Side-chain swaps in a minibinder against a Mycolicibacterium alpha/beta hydrolase

The target is an alpha/beta hydrolase fold-3 domain-containing protein from Mycolicibacterium.

Target sequence: MESLQRHVRGVRETTALVAGVPVRRFRPARTGAGLIFHVHGGAFVAGSSLAARAHSQLASSHDVELVSVDYRLAPEHPFPAGLDDLWAVYSEVARDRPTVIVGESAGGGLAMSLVRRVLDRGAAAPEGLVTMFPWADLTNTSDSFLRNEHRDLLSRKGLSRSAVAYAGDHDLTNPLVSPLYGPLQTFLQR

Starting binder sequence: MEISIVIFSPSPPPRRLGRFLGIALDLLLMVLENDDDDDFDFNITIIRRSGPSSYSPSRFRIRRRR

Co-folded model of the target and the binder:
């Protein structure tokens, strides 16, 4: 069944299920083989693929599809549920397409964890990864991250509660939970 | 604030990375248009595949002050 359709400035927006996971797709009128794989933020406990609307013109400017994933959120679904959803969608949509992964805040950290999993499992690497303000160390909120605390109310206490909710029973230093603690040759942050 | 760009370059590297670089630059410009006057660290990491399960990073750091 075709999902709801929305058109803004020549970009068709639809919702779909990919590997059982809800996604939002942005397809400009001219859509080449490329793909932007978008991972929204929201401290692992909030947010949705609606955030990808901010990037619809980026997809149009580069004649690529953008797919944003409504991955499962904590606390209802702690690590690794959201990462598993991202992996399942990525494995399907990026298989035969040149792909750029994009993530913001917690989505940046998740995107780093996704790339680690992609490389560890020998799947097709993306062409690149862009992270903006990634939350990659859930054991600590750096001074620069707190100095940029504005509009979204990113308090230390709130972030600590979200990190615990996301990690569940896993250690916050687990390198798939906090990608900063992974091998440096793959991801170098700080 | 930090924007990090990681490029997975095959071996041998392709002659062009135009689409990926263009997407990354547009994302950077969008952030710069919509952010306050905070300082930025702009980091580029190029990760090249050197073997079946082996990768070699190269890092470039560009600092922007306001």
């Amino acid at each position: 069944m075709e999902s709801l359709q929305r058109h803004v400035r020549g970009v068709r927006e639809t919702t779909a299920l990919v590997a059982g996971v809800p996604v939002r797709r942005f397809r400009p009128a001219r859509t080449g083989a490329g793909l932007i794989f978008h991972v929204h933020g929201g401290a692992f406990v909030a947010g949705s693929s609606l955030a990808a609307r901010a990037h619809s013109q980026l997809a149009s400017s580069h004649d690529v599809e953008l797919v944003s994933v409504d991955y499962r959120l904590a606390p209802e679904h702690p690590f690794p549920a959201g990462l598993d959803d991202l992996w399942a969608v990525y494995s399907e949509v990026a298989r035969d397409r040149p792909t750029v992964i994009v993530g913001e805040s917690a989505g940046g950290g998740l995107a780093m964890s996704l790339v680690r999993r992609v490389l560890d499992r020998g799947a097709a690497a993306p062409e690149g990864l862009v992270t903006m303000f990634p939350w990659a160390d859930l054991t600590n909120t750096s001074d620069s991250f707190l100095r940029n605390e504005h509009r979204d109310l990113l308090s230390r206490k709130g972030l600590s509660r979200s990190a615990v909710a996301y990690a569940g029973d896993h250690d916050l230093t687990n390198p798939l939970v906090s990608p900063l603690y992974g091998p440096l040759q793959t991801f170098l942050q700080r | 604030m930090e924007i990090s760009i990681v490029i997975f370059s095959p071996s041998p590297p392709p002659r062009r990375l135009g689409r990926f670089l263009g997407i990354a630059l547009d994302l950077l410009l969008m952030v710069l248009e919509n952010d306050d006057d905070d300082d930025f660290d702009f980091n580029i990491t190029i990760i090249r595949r050197s073997g079946p399960s082996s990768y070699s990073p190269s890092r470039f750091r560009i600092r922007r002050r306001r």

All structures and binding effects described here are computed, and none has been measured.

The first variant combines S4->L in the binder's first strand with F8->P in the following loop, and is expected to be a stronger binder than the start. The starting design has no reliable placement on the target. In the variant, L4 lies against target M112 and L188 and forms backbone hydrogen bonds with target T131, while P8 rests on target L119, A125 and P126. Leucine plausibly suits this nonpolar patch better than serine, though neither swap is tested alone. This variant becomes the current lead.

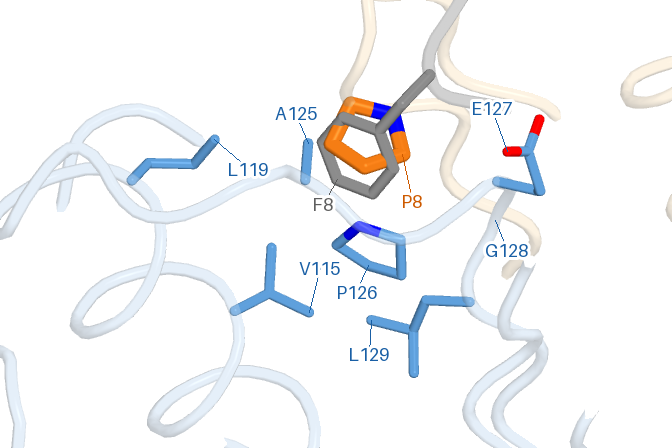
F8->P near target V115, L119, A125 and P126, with the old side chain in gray, the new one in orange and target residues in blue. Dashes in these pictures mark polar contacts in a single prediction; the text goes by what most predictions agree on, which may be fewer bonds.

V6->I, in the first strand, is predicted to weaken binding. Binder V6 meets target L129 through both packing and a backbone hydrogen bond, whereas with isoleucine the binder can no longer be placed with confidence. Both residues are nonpolar and favor strands, and the contacts do not explain the loss.

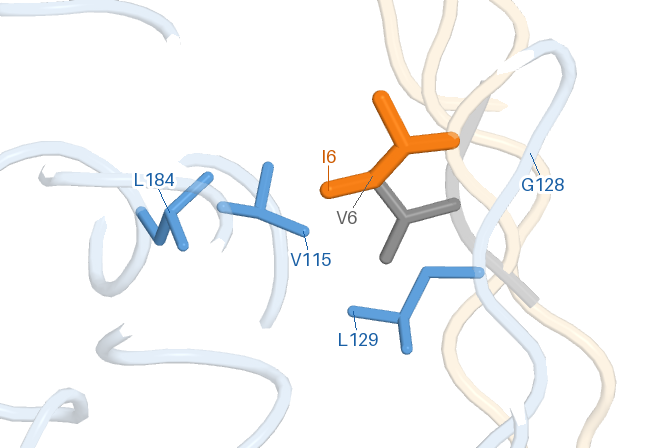
V6->I beside target V115, G128, L129 and L184.

V6->I together with P12->L in a loop and I47->L in the second strand ranks far higher than the current lead. Binder I6 keeps the interactions with target L129 and also reaches M112. L12 leans on target E127, where proline had no lasting contact, and L47 adds target L184 to the existing contact with F187. In the binder's helix, M30 gains target L58 while I23 loses target I36. Broader nonpolar packing may account for the gain, but since V6->I alone ranks lower, the result appears to need one or both of its companions. All three swaps are carried forward.

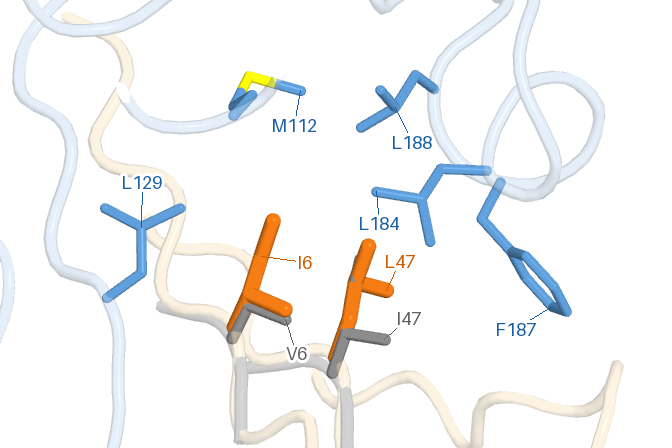
V6->I and I47->L with target M112, L129, L184, F187 and L188.

With I6->M in the first strand and A24->K and D26->Q in the helix, computed binding goes down sharply. In the current lead, I6 sits against target M112 and L129, A24 grazes target V130, and D26 hydrogen-bonds to target H62. The variant has no dependable bound arrangement. A long, charged lysine may fit poorly beside that valine, but any of the swaps could contribute.

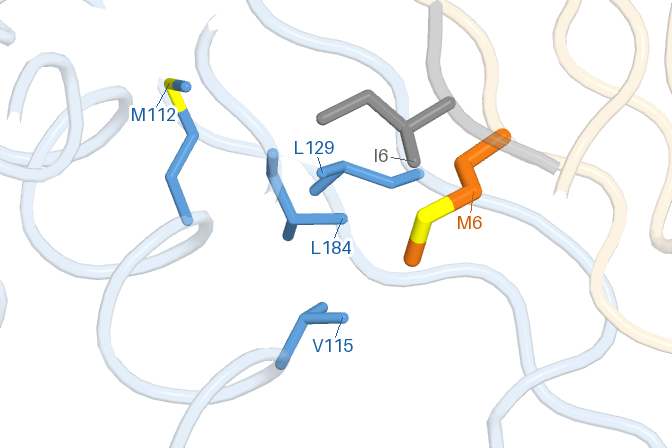
I6->M among target M112, V115, L129 and L184.

The first-strand pair E2->K and I7->L comes out far behind in the prediction. Binder position 2 keeps its backbone hydrogen bond with target F133 despite the charge reversal, and position 7 stays peripheral, brushing target G128 as well as E127. Elsewhere, binder I6, P8 and F20 lose target M112, V115 and E127, respectively. New contacts with target I36, L58 and M132 apparently do not compensate.

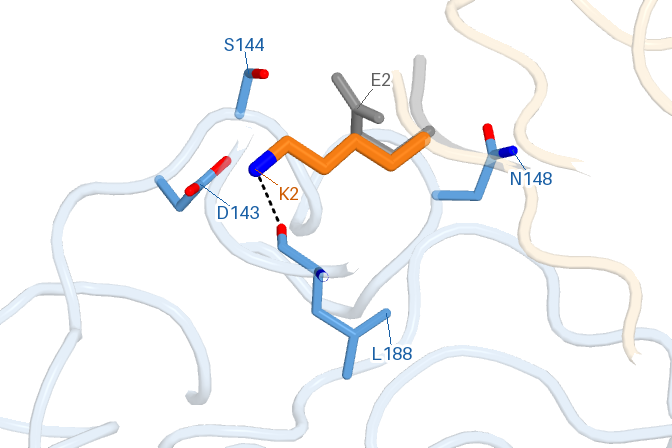
E2->K near target D143, S144, N148 and L188.

A variant with E2->Q and, in the second strand, R49->I is expected to be a much weaker binder. I49 settles against target L119, which arginine only skimmed, but Q2 loses the backbone hydrogen bond with target F133. The binder shifts, making some new contacts while its L4, I6 and P8 part from target L188, M112 and V115, respectively. The disturbance along the first strand probably outweighs the added packing.

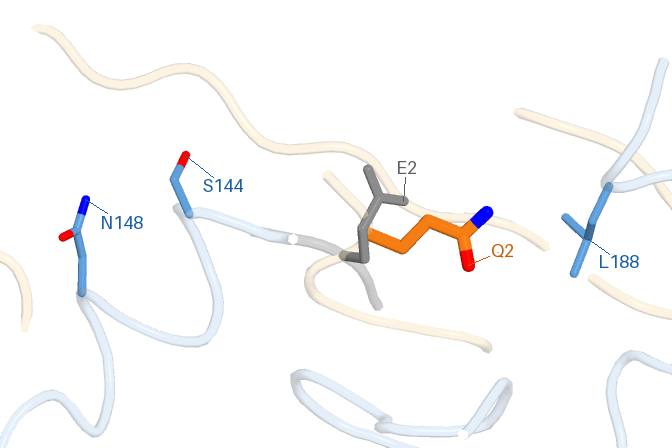
E2->Q near target S144, N148 and L188.

The loop swap S11->N is predicted to strengthen binding. Neither residue makes a persistent contact with the target, so the contacts offer no explanation, although asparagine may favor a useful loop shape. N11 joins the current lead.

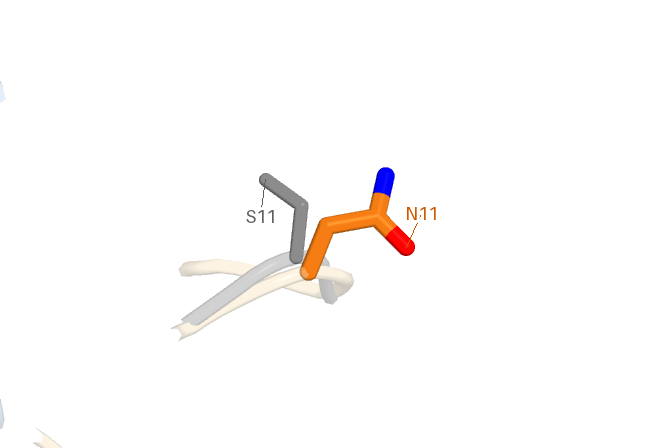
S11->N, with no target residue close enough to be drawn.

D26->N in the helix leaves computed binding about the same. Asparagine preserves the hydrogen bond to target H62, which suggests that a short polar side chain serves here with or without a negative charge. The current lead keeps D26.

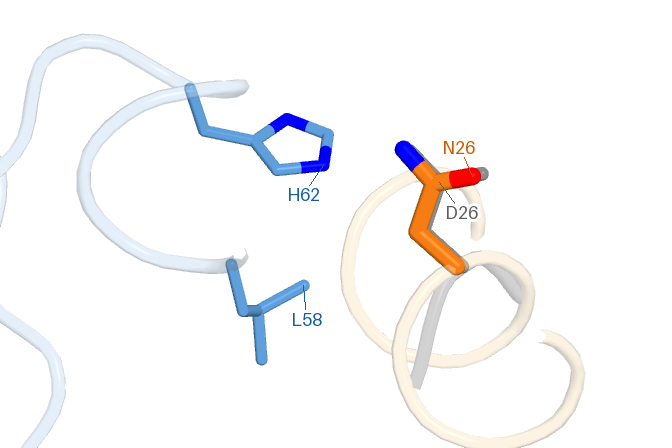
D26->N beside target L58 and H62.

Combining M1->K and L4->Q in the first strand gives a variant that ranks lower. K1 still lies on target F133. Q4 retains target M112 and L188, adds P134 and remains hydrogen-bonded to T131. Binder I6 exchanges target M112 for L184, and binder F42 gains target F133. Since most contacts survive, the cost may come from placing polar groups against nonpolar surfaces.

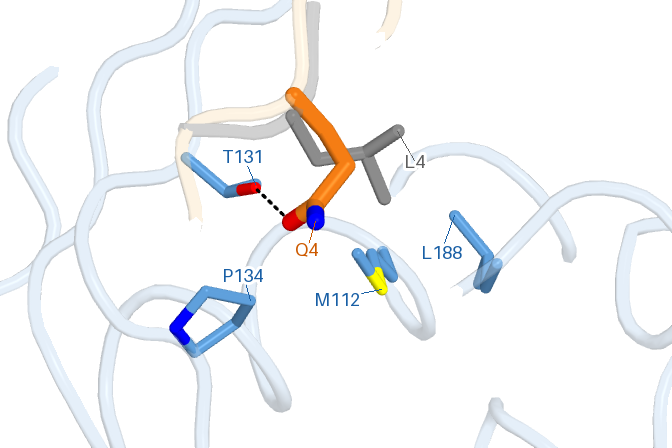
L4->Q among target M112, T131, P134 and L188.

D26->F is predicted to weaken binding greatly. The ring spreads across target Q57, L58, S61 and H62, but the hydrogen bond to H62 disappears, and binder R19 loses its contact with target P98. Given that asparagine is tolerated, this site seems to prefer a compact hydrogen-bonding group to a large nonpolar one.

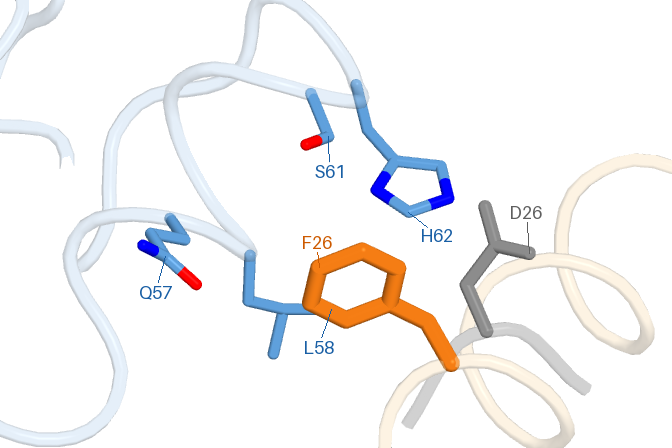
D26->F beside target Q57, L58, S61 and H62.

M1->L and I6->L in the first strand, with S9->K in the loop, come out far behind in the prediction. The binder moves, and position 1 leaves target F133 for a glancing contact with N148. L6 meets target V130 instead of M112 and L129, giving up the backbone hydrogen bond with L129. Where S9 only brushed target A125 and P126, K9 lies against target E127 and pairs with its backbone. That new bond seems a poor exchange for the original alignment of the strand.

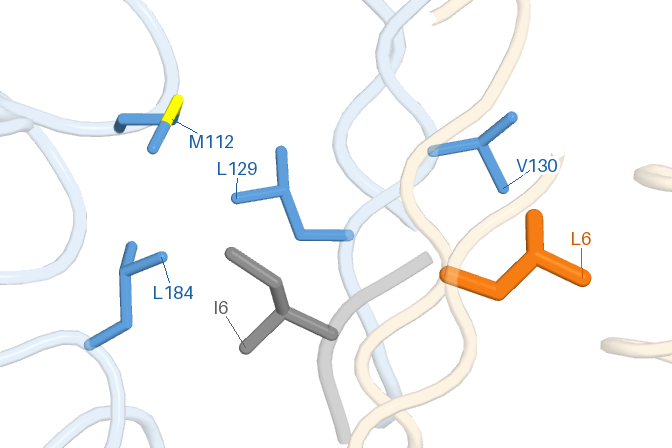
I6->L with target M112, L129, V130 and L184.

The helix swap R19->Y ranks about level with the current lead. Arginine touches target P98 and forms a salt bridge with E127. Tyrosine gives up that bridge, but hydrogen-bonds to the target backbone at L35 and P98 and fits against V64, P98 and V100. The two sets of interactions may be of similar worth, and R19 stays.

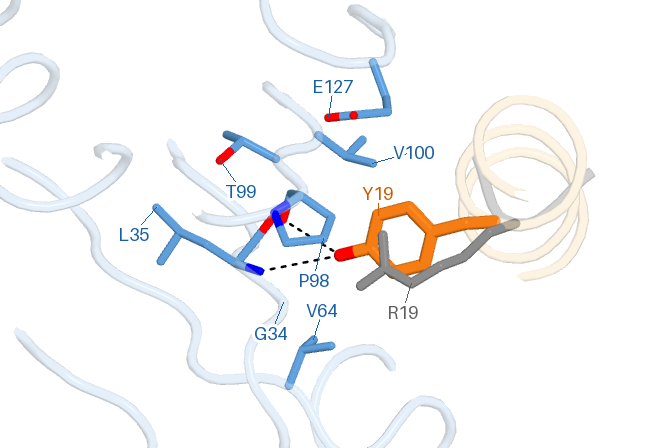
R19->Y among target L35, V64, P98, V100 and E127.

Computed binding falls steeply with M1->D, I6->F and the loop swap D37->F. D1 keeps target F133 and adds F145, while F6 holds on to target L129 but contacts V115 in place of M112. F37 trades a salt bridge with target R151 for contact with F133. Binder P8, R19 and M30 also lose contacts as I23, D26 and V31 gain others. The missing salt bridge and the bulk at position 6 are both plausible causes, and neither is isolated.

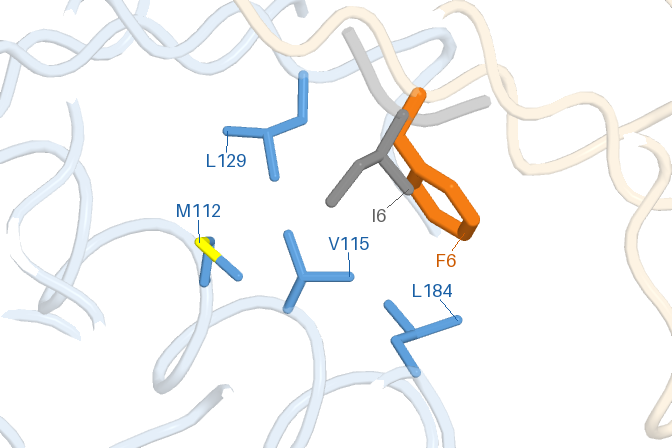
I6->F among target M112, V115, L129 and L184.

A variant carrying I7->S in the first strand with R19->N and L27->M in the helix ranks far lower. It has no trustworthy placement on the target. In the current lead, I7 makes only slight contact with target E127, R19 forms a salt bridge with that residue, and L27 nestles among target L58, V102, V130 and M132. Flexible methionine may fill this patch less well, and serine may destabilize the strand. Asparagine may also be too short to replace the bridge with other contacts as tyrosine does.

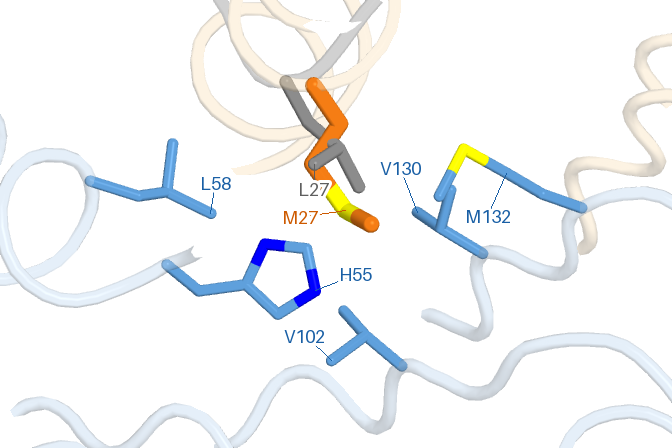
L27->M among target H55, L58, V102, V130 and M132.

E2->R, I23->V and L47->I together are expected to give a much weaker binder. R2 touches target F133 without the former backbone hydrogen bond, the shorter V23 no longer reaches target V100, and I47 moves from target L184 and F187 to L188. Binder I3 now pairs with the backbone of target F133, while binder L4 loses target M112 and its pairing with T131. This pattern suggests that the first strand has slipped out of register.

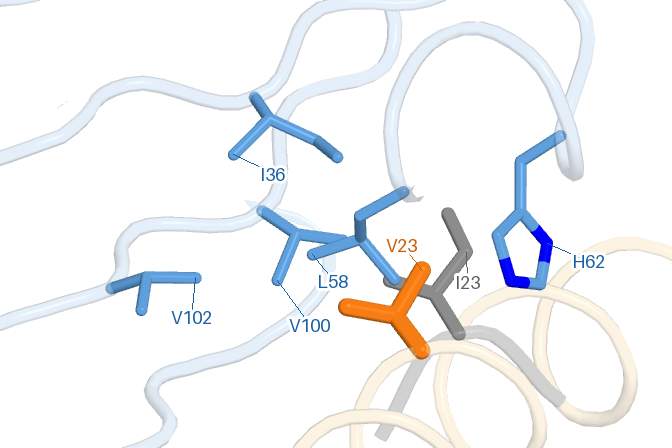
I23->V with target I36, L58, H62, V100 and V102.

The best design overall carries S4->L, V6->I, F8->P, S11->N, P12->L and I47->L. It ranks far higher than the start and has a confidently predicted interface.

Final binder sequence: MEILIIIPSPNLPPRRLGRFLGIALDLLLMVLENDDDDDFDFNITILRRSGPSSYSPSRFRIRRRR

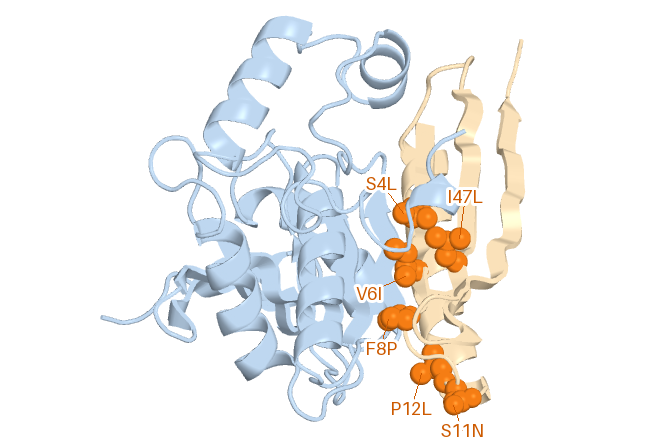
The whole final complex, with the target in pale blue, the binder in pale orange and side chains that differ from the start as orange spheres.

The predictions favor a binder whose first strand pairs with the target backbone, joining binder positions 2, 4 and 6 to target F133, T131 and L129. Nonpolar side chains accompany this pairing: M1 on target F133, L4 and I6 around target M112, and P8 by target V115, L119 and P126. Binder L47 and Y55 cover target L184 and F187. I6 comes out ahead only when introduced with L12 and L47, and N11 helps without a steady contact.

On the binder's helix, the favored design sets nonpolar F20, I23, L27 and M30 against the target surface around L58, V100, V102 and V130. Position 26 does best with a short hydrogen-bonding partner for target H62, either aspartate or asparagine. Binder R16 and R19 complement target E127, although tyrosine serves about as well at 19, and binder D37 complements target R151.

The clearest single swap to avoid is phenylalanine at binder position 26. On the less direct evidence of combined swaps, the predictions also disfavor replacing E2, putting polar residues at 1 and 4, using methionine, leucine or phenylalanine at 6, and making changes that add contacts at the expense of the strand's backbone pairing.